Single substitutions in a nanobody against a putative nucleotide kinase

The target was a putative nucleotide kinase from Thermotogae, with this sequence: MKFFITGERNVGKSYLVERIKPVVKYRGFETRFDNDLENLYMNFYEGDSLLIGTRERGRLRIVEEGFLFATKLLGSLDIPNDNLLIMDEIGFLEEDSPEFQQAVVSSLRRAKHCLCVLRKGNFSFIDHLKRSMGIGSIELTEANREDVFGRVVREIEKERANLPSPGGDEGI

The modelled site combined helical and strand surfaces. The helical side carried target E65, G66, L68, F69, K72, L73 and S76, and the strands contributed Y41, D48, S49, L50 and L51.

The binder was a nanobody of 116 residues, which began as: QLQLVESGGGLVQAGGSMRLSCAASGSITNKIMGWHRQAPGKQRELVAAIANDVTLYDDSVKGRFTISRDNTKNTVYLQMNSLKVEDTAVYYCARLGPGVSEALYWGQGTQVTVSS

Numbering is sequential along each chain and follows no antibody scheme. All structures and binding changes came from a model's prediction of each variant's interface, and none was measured. Each variant was compared with the parent sequence, meaning the best design up to that point.

In the starting complex, binder I32 from CDR1, A49, A51, V54 and L56 from CDR2, and V100 from CDR3 gathered around target F69. Binder P98 lay against the strands, and binder R95 formed a salt bridge with target D48.

Consider first A51K, in CDR2, which raised the predicted affinity relative to the starting sequence. The alanine had rested on target F69. The lysine kept that contact and reached on to target D48, packing against it and forming a salt bridge. Binder R95 and I32 gave up their contacts with D48, while binder G99 gained a backbone hydrogen bond to target G66. Lysine probably suited the spot because it offered methylenes to the aromatic ring and a positive tip to the carboxylate. K51 was carried forward.

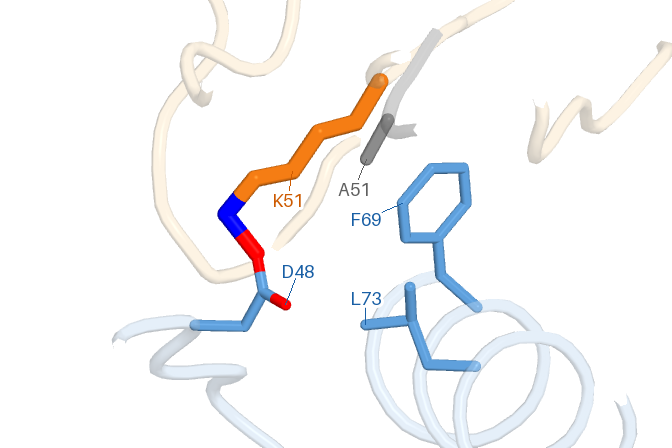
A51K beside target D48, F69 and L73, with the old side chain in gray, the new one in orange and target residues in blue. In every panel, a dashed line is a polar contact in that particular model; some don't hold up in repeat predictions, and the text doesn't count them.

According to the model, I50L likely diminished binding. Both isomers only grazed target F69 from this CDR2 position. The losses came in CDR3, where binder G99 no longer hydrogen-bonded to target G66, and binder V100 and S101 came off target E65. The change in branching may have altered packing within the nanobody and shifted that loop. I50 stayed.

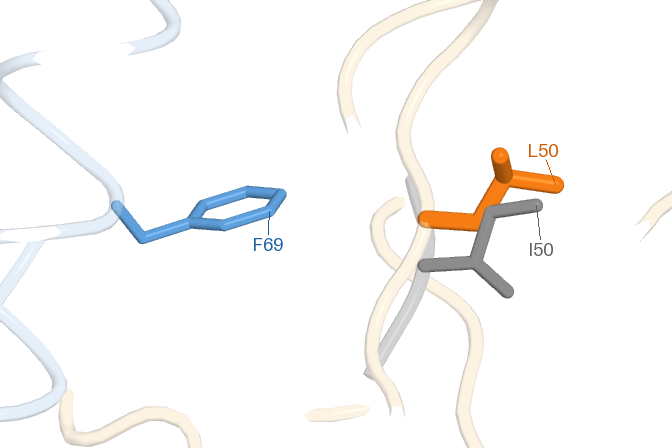
I50L in the binder, shown with target F69.

The predicted change in binding for P98Y, in CDR3, was a large decrease. The proline had lain against target Y41, L50 and L51, with a main-chain hydrogen bond to L51. With tyrosine, the model could not place the nanobody reliably, so there were no new contacts to interpret. Proline restricts the backbone, and it may have held the loop in the shape needed to pair with the strand.

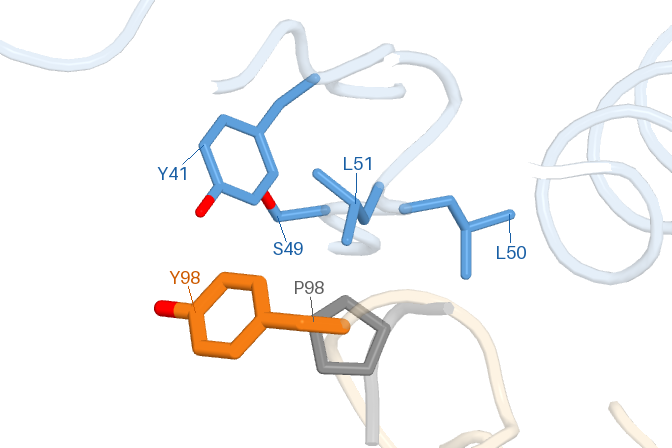
P98Y in the binder, with target Y41, S49, L50 and L51.

In silico, P98V also lowered affinity sharply. Valine is hydrophobic and close to proline in size, yet no dependable complex emerged to replace the proline's contacts with the strands. Bulk alone therefore seemed an unlikely explanation at this position, and the shape or rigidity of the ring a more likely one.

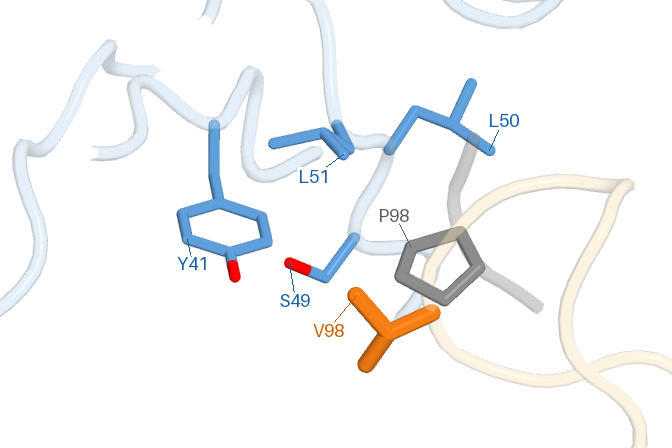
P98V in the binder, alongside target Y41, S49, L50 and L51.

The binder bearing A49F was predicted to engage the target far less tightly than the parent sequence. In the parent, this CDR2 alanine only brushed target F69, and with phenylalanine the binding mode became uncertain. A large, rigid ring probably could not fit among the binder side chains already surrounding F69.

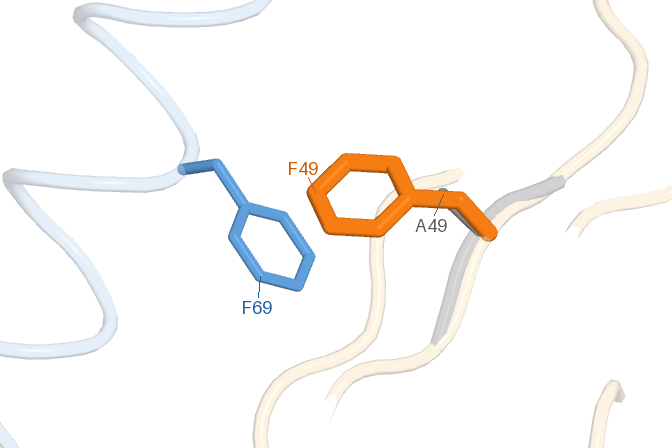
A49F near target F69, with the variant laid onto the pose of the parent sequence.

In terms of computed binding, the T55D variant was impaired. The threonine, in CDR2, had made glancing contact with target F69 and K72, whereas the aspartate variant showed a backbone hydrogen bond to K72. An acid near a lysine can look attractive, but no salt bridge appeared. The contacts did not explain the decline, and T55 was retained.

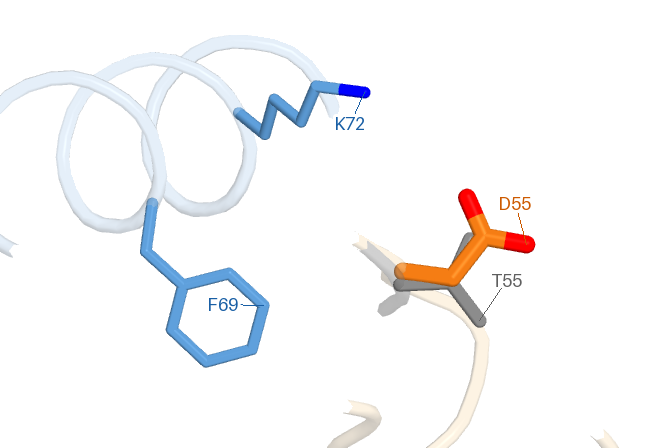
T55D in the binder, with target F69 and K72.

Next consider L56A, which greatly lowered the expected affinity relative to the parent sequence. The CDR2 leucine had packed against target E65 and F69, a helical turn apart, and the alanine variant had no well-defined placement. A methyl group could hardly span those residues, so the loss probably reflected missing nonpolar cover on the helix.

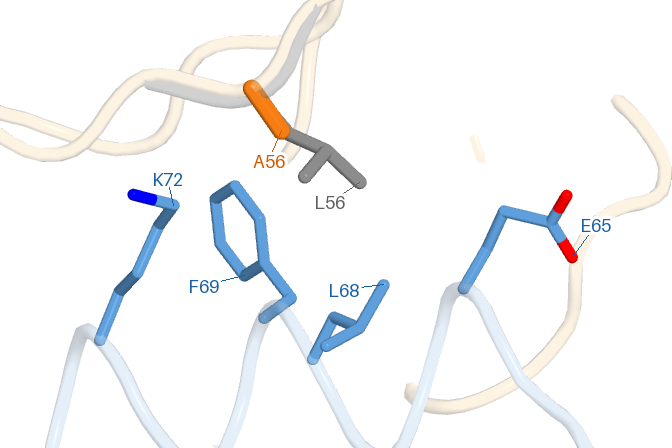
L56A superimposed on the pose of the parent sequence, with target E65, L68, F69 and K72.

By the model's account, A49V likely had little effect on binding. Valine packed against target F69, which alanine had scarcely reached, but binder L56 lost its contact with target E65. The gain and loss may have cancelled. The position evidently had room for a small branched side chain, though the parent sequence kept its alanine.

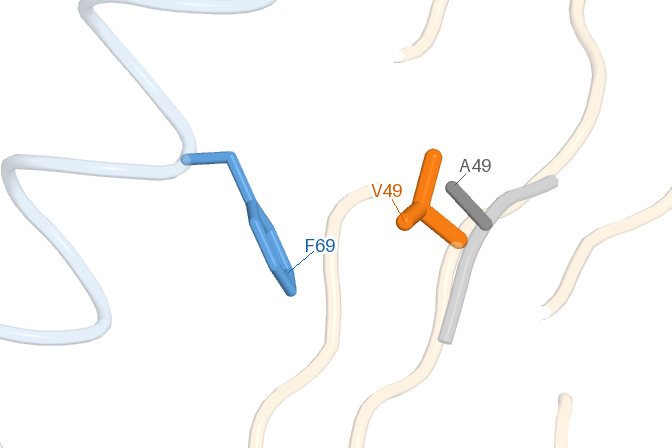
A49V in the binder, beside target F69.

For V100H, in CDR3, the computed change in binding was a steep decrease. The valine had sat against target E65 and F69, and histidine left the model without a trustworthy arrangement of the two chains. A flat, polar imidazole was presumably a poor replacement for an aliphatic group on this patch, despite the nearby glutamate.

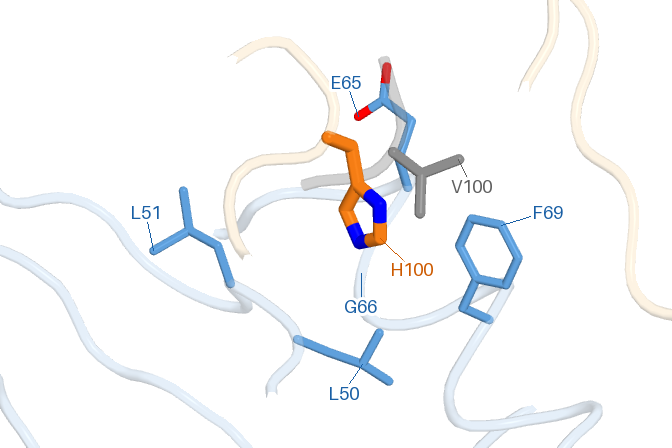
V100H in the binder, with target L50, L51, E65, G66 and F69.

In the calculation, L104A reduced affinity severely. This CDR3 leucine had no persistent contact with the target, yet the alanine variant could not be positioned with any certainty. Interface contacts offered no explanation. One possibility was that the leucine supported CDR3 through packing within the nanobody.

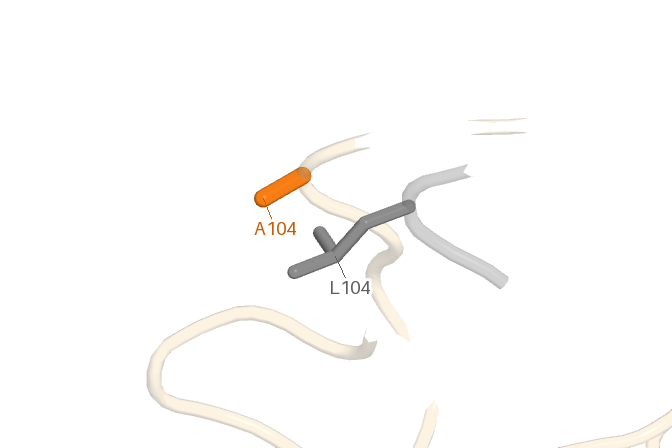
L104A in the binder, with no target residue close enough to be drawn.

The nanobody carrying P98L was expected to hold the target much more weakly than the parent sequence. The proline's packing on the strands and its hydrogen bond to target L51 again gave way to an unresolved binding mode. Aromatic, beta-branched and flexible aliphatic replacements had now fared alike, strengthening the inference that the loop depended on proline's geometry.

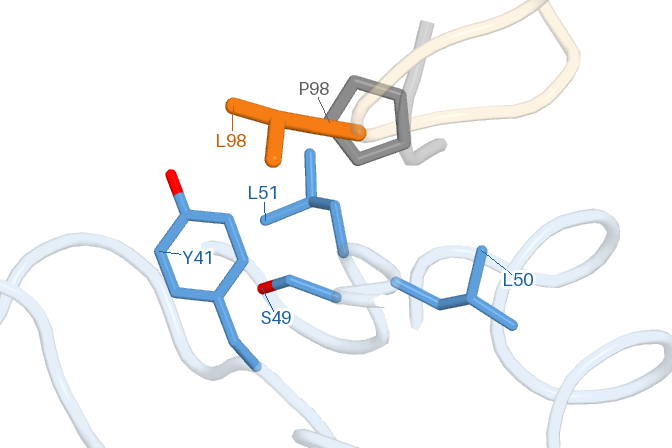
P98L in the binder, near target Y41, S49, L50 and L51.

As for modelled binding, the V100L variant was improved. Leucine packed against target E65 and F69, as valine had, and binder I32 gained a contact with target L50. Meanwhile binder G99 lost its hydrogen bond to target G66, and binder S101 left target E65. Both losses had also accompanied I50L, so neither contact appeared essential in itself. The longer aliphatic side chain probably filled the space better without bringing in histidine's polarity. L100 joined K51 in the parent sequence.

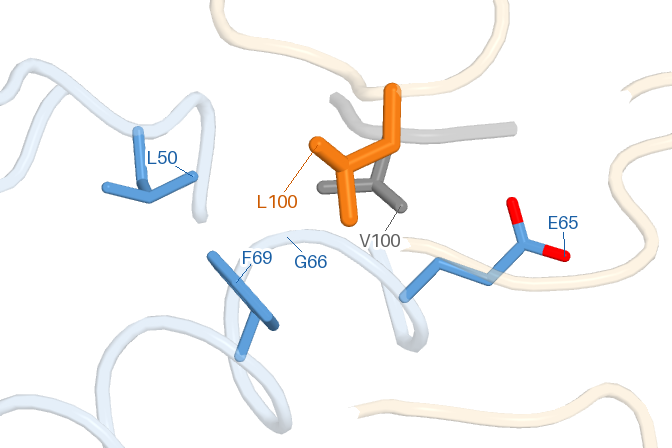
V100L in the binder, with target L50, E65, G66 and F69.

Then take A49N, which left the predicted affinity far below that of the parent sequence. Asparagine packed against target F69 where alanine had only skimmed it, and binder P98 picked up target S49, so the contacts alone did not account for the drop. Since the similarly sized valine had been tolerated, the likely cost was burying a polar amide without a hydrogen-bonding partner.

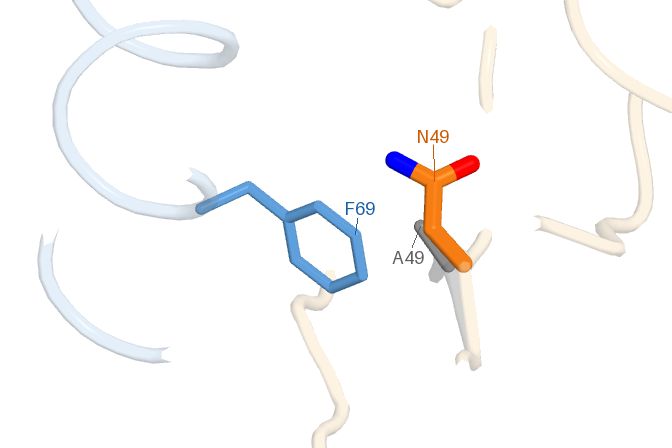
A49N in the binder, shown with target F69.

The model indicated that G99I, in CDR3, likely enhanced binding. Glycine had been only marginally in touch with target L51, E65 and G66. Isoleucine packed directly on target L51, and the neighbouring binder P98 gained a contact with target S49. The new side chain plausibly covered hydrophobic surface that glycine had left open, and it may also have stiffened the loop. I99 was carried forward.

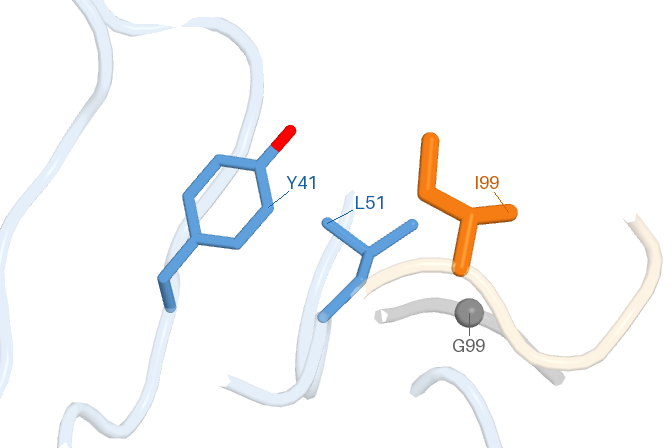
G99I in the binder, with target Y41 and L51.

The predicted change in binding for I99V was essentially none. Valine lay on target L51 just as isoleucine had, which suggested that a beta-branched hydrophobic residue sufficed and that the extra carbon added little. The parent sequence kept I99.

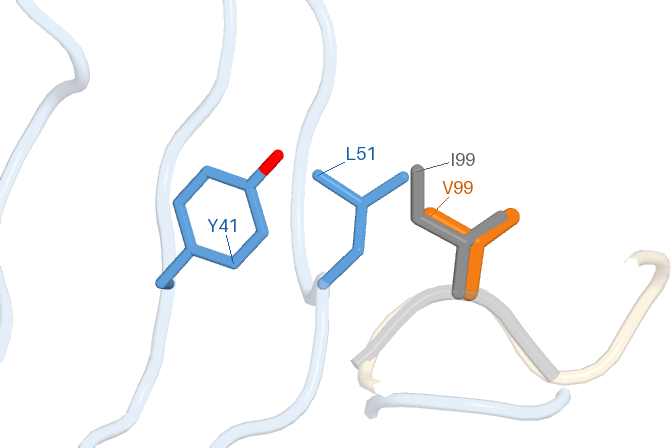
I99V in the binder, beside target Y41 and L51.

In silico, K51N lowered affinity for the target. Asparagine kept the contact with target F69 and added target L73, but lost the lysine's packing and salt bridge with target D48. In CDR1, binder N30 packed against target E46 and hydrogen-bonded to its backbone, and binder I32 recovered its backbone hydrogen bond to D48. These gains apparently did not compensate. With both alanine and asparagine ranked below lysine, the charge pair seemed the likeliest source of its advantage.

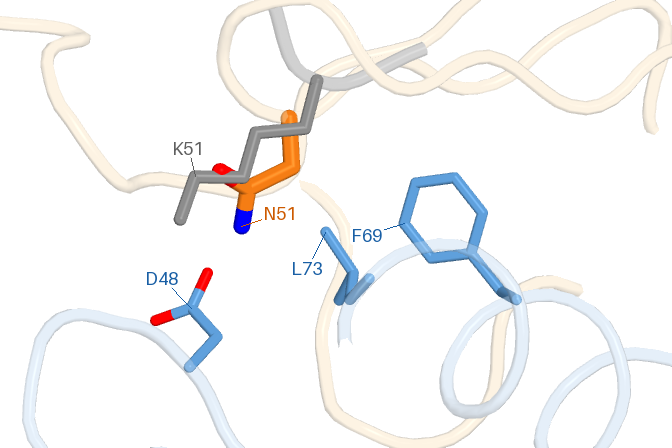
K51N in the binder, with target D48, F69 and L73.

The best design of the series was A51K+G99I+V100L, which was predicted to bind far better than the start and had a confidently modelled interface. Its sequence was: QLQLVESGGGLVQAGGSMRLSCAASGSITNKIMGWHRQAPGKQRELVAAIKNDVTLYDDSVKGRFTISRDNTKNTVYLQMNSLKVEDTAVYYCARLGPILSEALYWGQGTQVTVSS

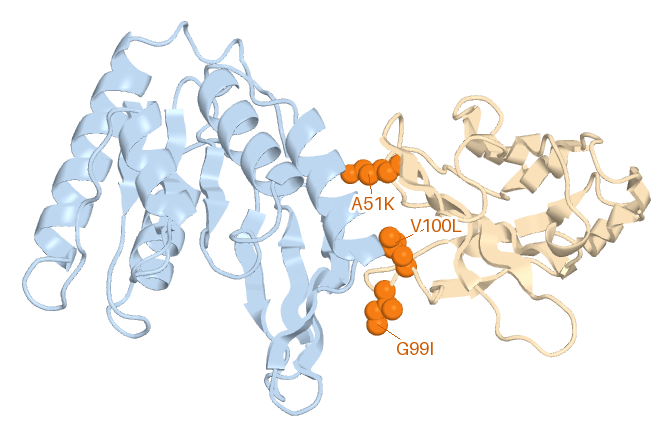
The whole final complex, with the target in pale blue, the binder in pale orange and the side chains that differ from the start as orange spheres.

Taken together, the predictions favored a binder that surrounded target F69 with aliphatic surface, supplied here by I32, V54, L56, L100 and the stem of K51. Leucine did much better than alanine at binder position 56, and better than valine at 100. Binder V54 extended the contact to target K72 and L73, and framework L46 touched target E65, although neither was varied. At binder position 51 the preference was for lysine, able to reach target D48. On the strand side, the model favored binder P98, with its backbone paired to target L51, followed by isoleucine or valine at 99 to pack on that same leucine.

The predictions argued most strongly against replacing binder P98, trimming L56 or L104 to alanine, putting histidine at 100, or putting a bulky or polar residue at 49, where alanine and valine served about equally. I50L and T55D carried smaller penalties. Added contacts did not reliably improve predicted binding, and binder residues with little or no contact of their own, such as I50 and L104, were still worth preserving.